# A minibinder against ribonuclease VapC

The target is ribonuclease VapC from Chloroflexales, a member of a family known from bacterial toxin–antitoxin systems. The site is largely helical and mixes nonpolar and polar side chains. An 81-residue minibinder meets it with its second and third helices.

Target sequence, possibly one domain of the protein: MRIYLDTCTLHRPLDDRTQLRIALEADAVLTLLTLCAQGTLTLVVSAVNAFETARNPRPQRALFVQAIMARAAEYIPLTDEIEARAQELERAGVKAIDALHWATAEAAGVDRFCTCDDRFYRKMKAVPGVTLKAVTPLELIQEVVPC

Starting binder: HEKKVEKYEEALEEFYDRVKKLEDNISEDYKELFRELAEFIYDILQDIAEMLEKEDDEDGVEEFEEIVEIFYEIFERFPNR

Computed backbone of the complex, before any changes:
Amino acid sequence: MRIYLDTCTLHRPLDDRTQLRIALEADAVLTLLTLCAQGTLTLVVSAVNAFETARNPRPQRALFVQAIMARAAEYIPLTDEIEARAQELERAGVKAIDALHWATAEAAGVDRFCTCDDRFYRKMKAVPGVTLKAVTPLELIQEVVPC
Amino acid sequence: HEKKVEKYEEALEEFYDRVKKLEDNISEDYKELFRELAEFIYDILQDIAEMLEKEDDEDGVEEFEEIVEIFYEIFERFPNR
Repeated sequence: MRIYLDTCTLHRPLDDRTQLRIALEADAVLTLLTLCAQGTLTLVVSAVNAFETARNPRPQRALFVQAIMARAAEYIPLTDEIEARAQELERAGVKAIDALHWATAEAAGVDRFCTCDDRFYRKMKAVPGVTLKAVTPLELIQEVVPC
Repeated sequence: HEKKVEKYEEALEEFYDRVKKLEDNISEDYKELFRELAEFIYDILQDIAEMLEKEDDEDGVEEFEEIVEIFYEIFERFPNR
């Protein structure tokens, strides 16, 4: 299974864990990344992840994501096709950076788009003609951990 | 320069030793997950140390020690016996 995480989800493990939801999401993301390191899942990362990470004002988060990206199985560059698709999504009301993430994951043909962003998650479920499956980290863990 | 490299190595060794001590007290049901996560995080911390060594930033050792502590706290949260 090939998965794509947006950048805020990748650094969730380093976020403030005082809220229970954030703590649970951080643990789920760490578990997913461990499964990627073991080869059970395939992590796909992108130029969009790199762009956001280079501009992250929190050095601990940036260093963590950089290390994750260096170990990822696939890196997707930004292409004209991806930009054009992102503009279509933007016109449909998707925020510009979120549209780039989604368009990148579509172009890569990943099995799941994993995000902690509730607004983005709900918006992508409402966009017509979208076939890529959006999941939260907790939902994805339930899919990949045997019962 | 070489002294900074020694400091990153010392921080990594201390992290490893601290996490190994925590493992002794972890509930049996969680020990396998604990070991898998510890191995993964140790590898990530080695990569971060290498990146910081190449940058040779004055604050690099301090930043690394802060990251190490953040991850150590994750392991402290595992269920105990």

All structures and effects here are computed predictions, with no binding measurements behind them. Each variant is made from, and compared with, the best design so far, called the working design. Mutations always refer to the binder.

## The nonpolar face and its borders

The first variant combines Phe40Thr and Asp43Glu, and it is predicted to bind far worse. The binder's Phe40, on helix 2, lies against the target's Leu33, Thr34, Ala37 and Ile68, of which threonine reaches only Thr34. The binder's Ile44 also loses the target's Ala67 and Ile68. Glu43 forms a salt bridge with the target's Arg71 in place of a backbone hydrogen bond. The lost packing probably outweighs the new charge pair, although the two mutations are not separated.

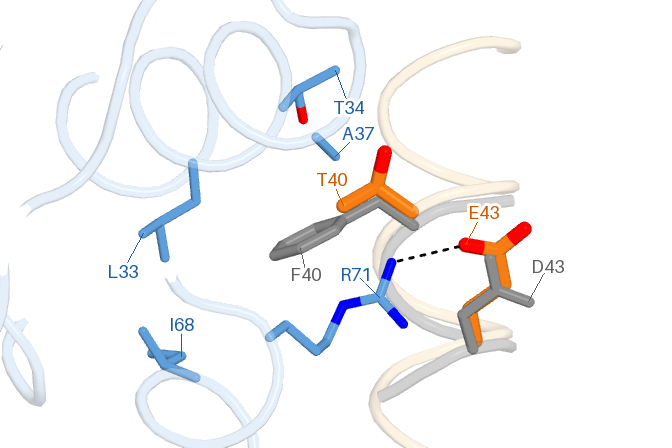
Phe40Thr and Asp43Glu beside the target's Leu33, Thr34, Ala37, Ile68 and Arg71, with old side chains gray, new ones orange and target residues blue. Here and below, any dashes link polar atoms that lie close in one sampled model; the text follows the consensus of the predictions, so the two can differ.

After Ile48Arg and Glu63Asp, predicted binding is much weaker. In the working design, Ile48 on helix 2 touches the target's Leu63, and Glu63 on helix 3 touches the target's Pro59. The variant cannot be placed reliably on the target. A charge against leucine is a plausible cause, but the shorter acid may contribute.

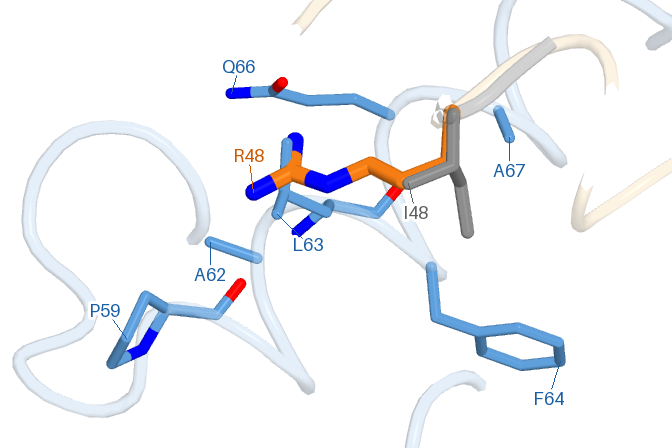
Ile48Arg, laid onto the earlier design's pose, near the target's Pro59, Leu63, Phe64 and Ala67.

Met51Tyr reduces predicted binding relative to the working design. The methionine, on helix 2, rests on the target's Gln66 and Ala67. Tyrosine exchanges these for the target's Leu63, while the binder's Ile70 picks up the target's Leu14. A flexible chain may follow this surface better than a rigid ring.

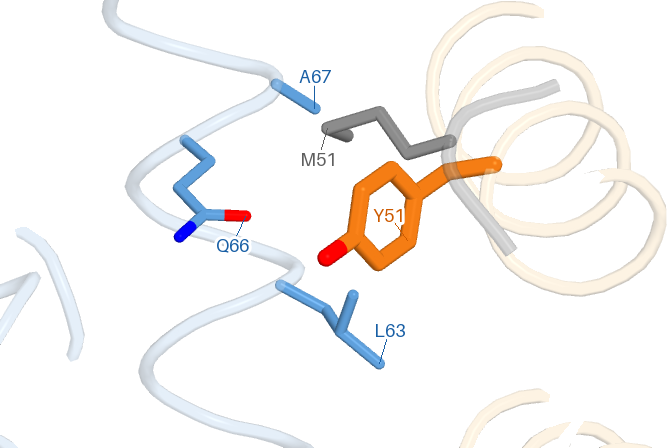
Met51Tyr with the target's Leu63, Gln66 and Ala67.

With Leu37Met and Ile67Arg, computed affinity falls sharply. Leu37 on helix 2 originally meets the target's Leu30, and Ile67 on helix 3 meets the target's Gln60 and Leu63. No dependable binding geometry emerges for the variant. Arginine is the more drastic change, bringing bulk and charge to a packing position, but neither mutation is tested alone.

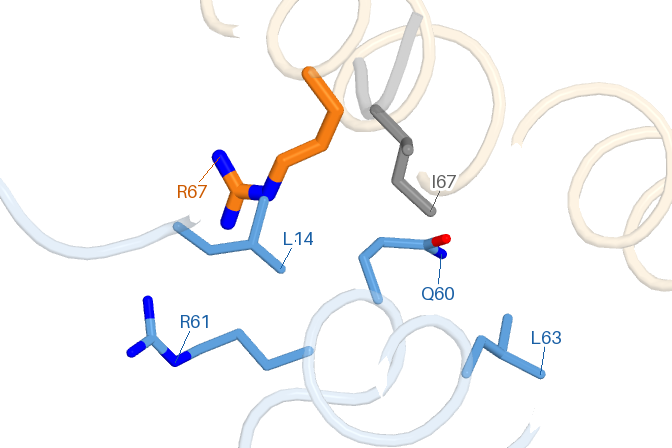
Ile67Arg near the target's Leu14, Gln60, Arg61 and Leu63.

## The target's arginines

The Arg77Tyr variant underperforms the working design in predicted binding. The binder's Arg77, on helix 3, sits close to the target's Arg17, so removing it might be expected to relieve repulsion. Tyrosine, however, finds no stable partner on the target. The contacts leave the loss unexplained, and show that nearby like charges are not always worth removing.

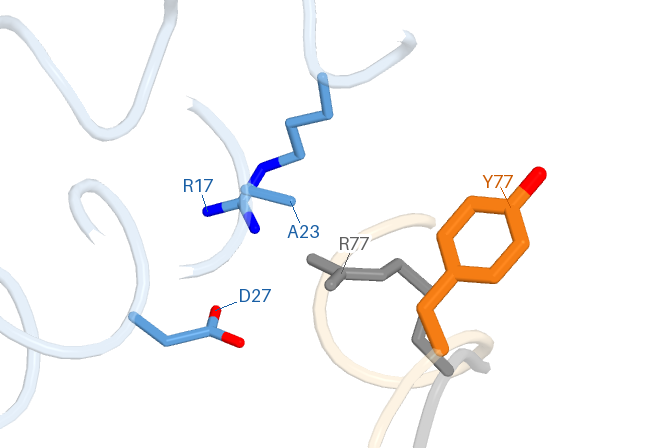
Arg77Tyr with the target's Arg17, Ala23 and Asp27.

For Asp47Asn, the predicted effect is unfavorable. The aspartate, on helix 2, forms a salt bridge with the target's Arg71, whereas neutral asparagine only grazes that residue and the target's Ala67. The binder's Asp43 trades its backbone hydrogen bond for a salt bridge to the same arginine, and Ile70 gains the target's Leu14, yet these do not compensate. Since asparagine and aspartate are similar in size, the charge at position 47 is probably what matters.

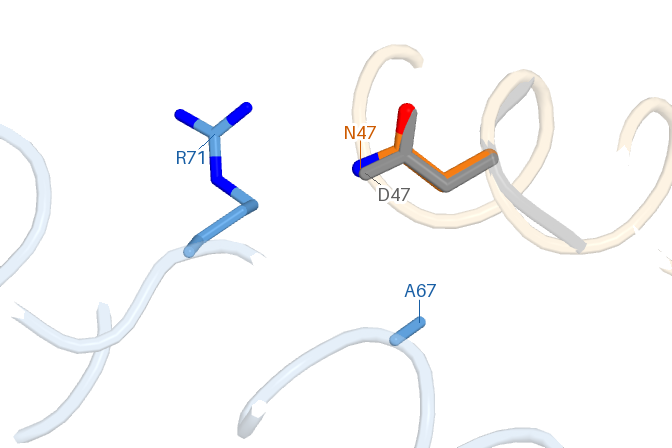
Asp47Asn with the target's Ala67 and Arg71.

## The binder's aromatic contacts

The Phe71Ala variant is predicted to bind far worse. The binder's Phe71 extends from helix 3 to the target's Leu14 and Phe64, and without it the model finds no convincing placement. A methyl group presumably cannot fill the space left by the ring or shield these nonpolar residues from water.

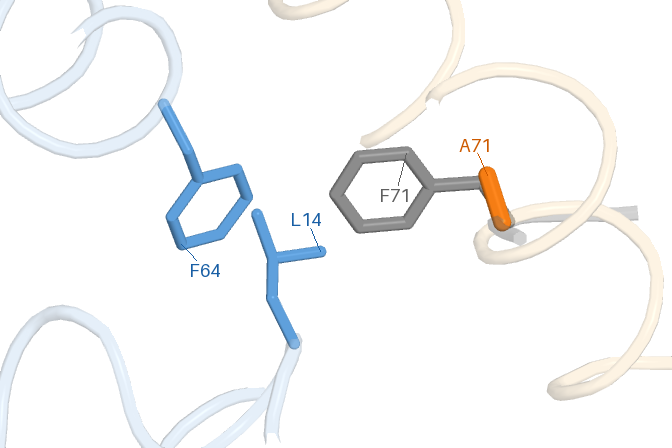
Phe71Ala with the target's Leu14 and Phe64.

Modelled binding after Phe40His is much weaker. Histidine keeps a flat ring where phenylalanine covers the target's Leu33, Thr34, Ala37 and Ile68, but the arrangement of the complex becomes uncertain. The ring is smaller, and its nitrogens are costly to bury without hydrogen-bond partners. Together with the threonine variant, this suggests that the patch needs both bulk and nonpolar character.

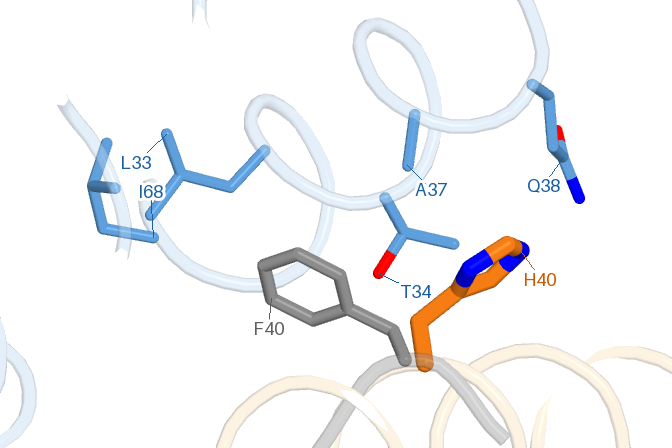
Phe40His among the target's Leu33, Thr34, Ala37, Gln38 and Ile68.

## The target helix from Pro59 to Arg71

Glu63Met does essentially nothing to predicted binding. Methionine keeps the glutamate's contact with the target's Pro59 and adds one with the target's Gln60. The negative charge appears dispensable, but the extra contact brings no evident gain, and the working design is unchanged.

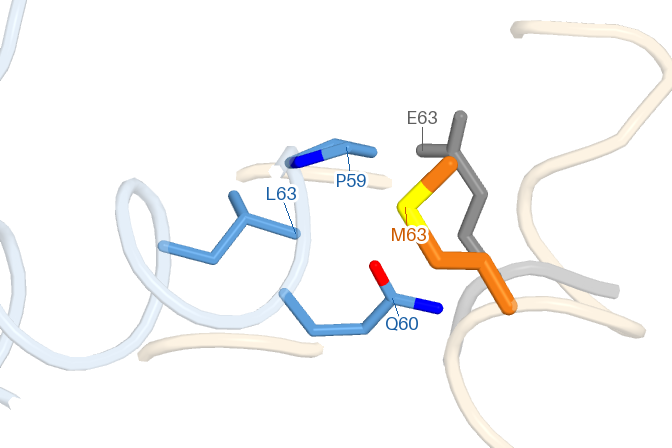
Glu63Met with the target's Pro59, Gln60 and Leu63.

With Ile44Val and Met51Ala together, predicted affinity decreases. Ile44, on helix 2, spans the target's Phe64, Ala67 and Ile68, while valine retains only Phe64. Ala51 gives up the target's Gln66 and Ala67 and just brushes its Leu63. The binder's Ile70 again gains the target's Leu14. Both mutations remove packing, so this variant alone cannot apportion the loss.

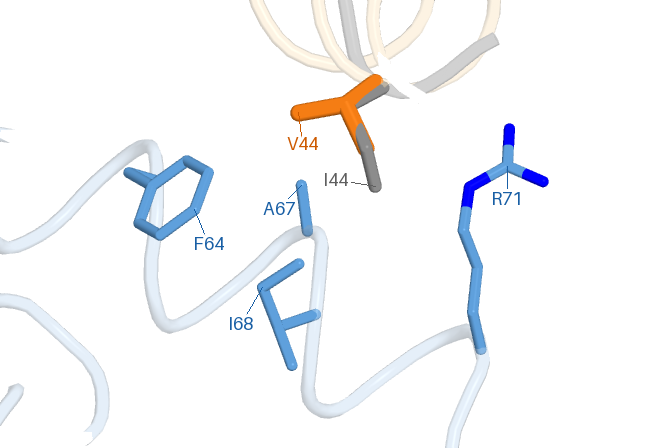
Ile44Val, from the double mutant, with the target's Phe64, Ala67, Ile68 and Arg71.

Ile44Val on its own matches the working design in computed binding. Valine again keeps the target's Phe64 and loses its Ala67 and Ile68, so those two contacts seem expendable. The preceding loss therefore probably comes from Met51Ala, either by itself or because shortening both side chains uncovers too much surface. The valine is not carried forward.

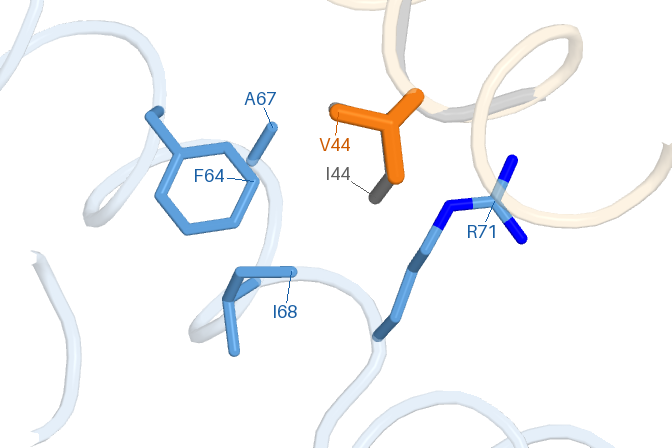
Ile44Val alone, with the target's Phe64, Ala67, Ile68 and Arg71.

For Glu63Ile, the predicted verdict is favorable, and this variant becomes the working design. Isoleucine lies against the target's Pro59, as glutamate does. The binder's Ile70 gains the target's Leu14, but that contact also appears in weaker variants and is a poor explanation. Because methionine at position 63 makes no difference, nonpolar character alone seems insufficient. A compact, branched side chain may fit the proline ring better, although the contacts do not establish this.

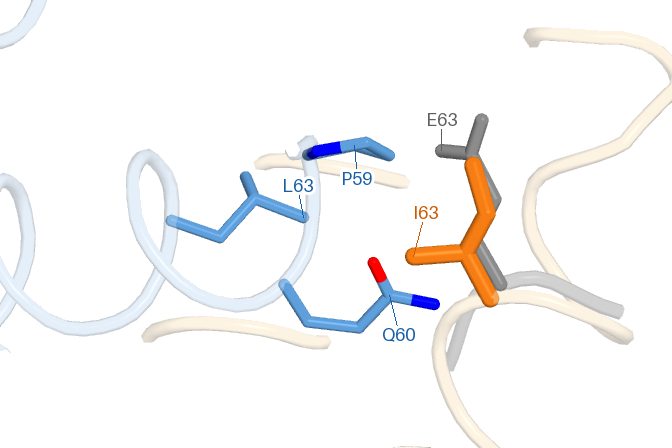
Glu63Ile with the target's Pro59, Gln60 and Leu63.

The Ile48Pro variant is expected to bind far worse than the new working design. Isoleucine rests on the target's Leu63, while the proline variant has no well-defined position on the target. Proline lacks the backbone NH needed for helical hydrogen bonding, so it probably distorts helix 2, which carries much of the interface.

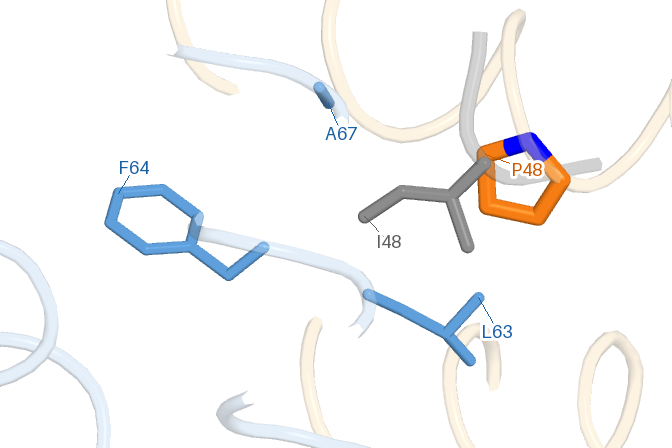
Ile48Pro, laid onto the earlier design's pose, near the target's Leu63, Phe64 and Ala67.

## The polar borders and adjoining packing

After Leu37Lys and Ile70Asn, predicted binding is much stronger, and both mutations enter the working design. Leu37 touches only the target's Leu30. Lysine preserves that contact and adds packing against the target's Thr34, a hydrogen bond to its Thr31 and a salt bridge to its Asp27. Lysine suits such a mixed surface because its hydrocarbon stem can cover nonpolar atoms while its charged tip reaches polar ones.

On helix 3, Asn70 keeps the isoleucine's contact with the target's Leu14 and adds hydrogen bonds to the target's Pro13 backbone and Arg17. Nearby, the binder's Glu73 gains a salt bridge with that arginine, and its Phe71 and Ile74 reach the proline, although its Ile67 loses the target's Leu63. Both mutations appear to satisfy polar groups without giving up their own packing, and neither can be credited alone.

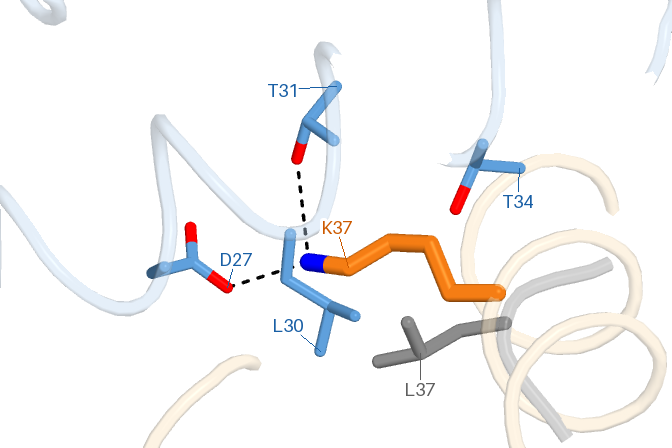
Leu37Lys with the target's Asp27, Leu30, Thr31 and Thr34.

Glu66Ser leaves predicted binding essentially unchanged and is not kept. The glutamate, on helix 3, hydrogen-bonds to the target's Gln60, which serine scarcely reaches. The binder's Ile63 also loses a contact it has by now made with that glutamine. These interactions seem to add little, perhaps because water can replace the hydrogen bond.

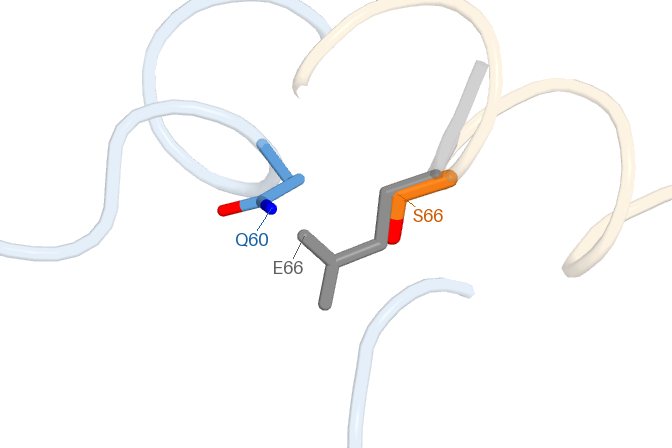
Glu66Ser with the target's Gln60.

With Asp29Lys and Ile48Val, computed affinity is maintained, and the working design stays as it is. Position 29, on helix 2, makes no persistent contact with the target with either charge. Val48 still touches the target's Leu63. Unlike arginine or proline, valine keeps the branched, nonpolar character of isoleucine, which probably explains why it is tolerated.

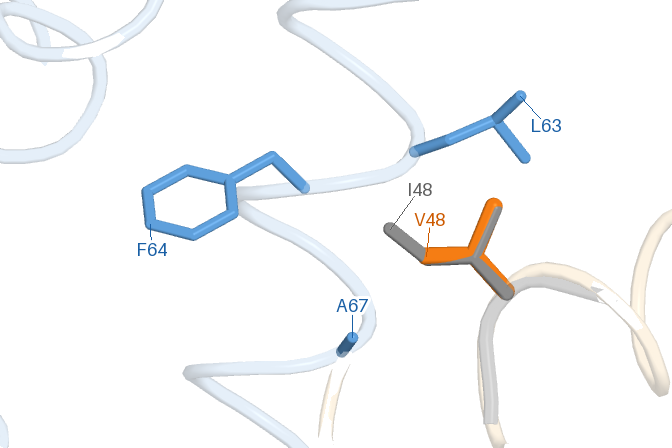
Ile48Val with the target's Leu63, Phe64 and Ala67.

The variant carrying Phe40Ile and Ile44Phe falls far short of the working design in predicted binding. Ile40 retains the target's Thr34 and Ala37 but loses its Leu30, Leu33 and Ile68. Phe44 keeps the isoleucine's partners and adds the target's Arg71. Elsewhere, the binder's Lys37 shifts its packing from the target's Thr34 to Thr31, Glu36 loses packing against the target's Gln38, and Asn70 loses its hydrogen bond to the target's Pro13. The swap preserves composition, so shape is the likely problem: position 40 may be underfilled, position 44 crowded, or both.

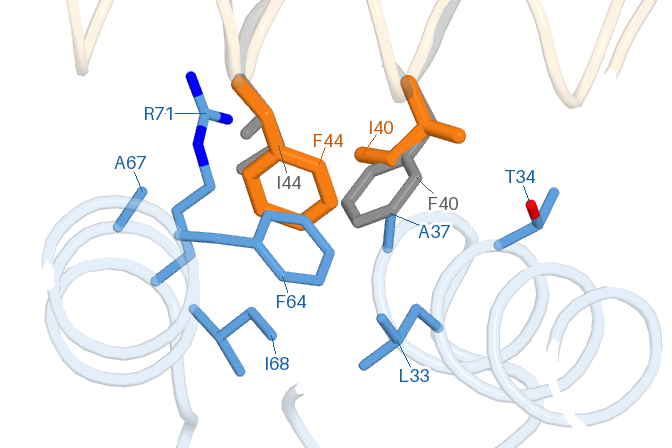
Phe40Ile and Ile44Phe with the target's Leu33, Thr34, Ala37, Phe64, Ala67, Ile68 and Arg71.

## The whole interface

The best design overall carries Leu37Lys, Glu63Ile and Ile70Asn. It is predicted to bind far better than the starting binder, and its interface is modelled with confidence.

Final binder: HEKKVEKYEEALEEFYDRVKKLEDNISEDYKELFREKAEFIYDILQDIAEMLEKEDDEDGVEIFEEIVENFYEIFERFPNR

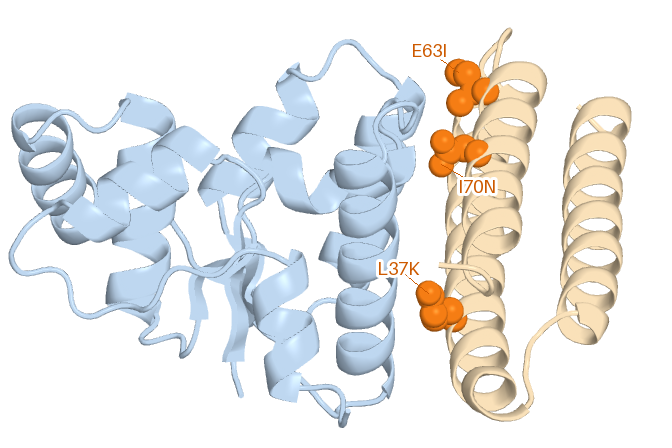
The final complex, with the target pale blue, the binder pale orange and the side chains that differ from the start shown as orange spheres.

The predictions favor a nonpolar center held by two binder phenylalanines: Phe40 over the target's Leu30, Leu33, Thr34, Ala37 and Ile68, and Phe71 against the target's Pro13, Leu14 and Phe64. Binder positions 44 and 48 suit isoleucine or valine, facing the target's Phe64 and Leu63 respectively. Methionine is preferred at binder position 51, and isoleucine at 63, beside the target's Pro59.

Around this center, the predictions favor polar groups with specific partners. The binder's Asp47 pairs with the target's Arg71. Lys37 and Asn70, supported only as a pair, engage the target's Asp27 and Thr31, and its Pro13 and Arg17, respectively. Arginine is preferred to tyrosine at binder position 77, while positions 29 and 66 appear permissive.

The changes to avoid, on these predictions, are shrinking either phenylalanine or making it polar, swapping the side chains at binder positions 40 and 44, neutralizing Asp47 and putting proline at 48. Arginine at binder position 48 or 67 is also suspect, though each is seen only alongside another mutation.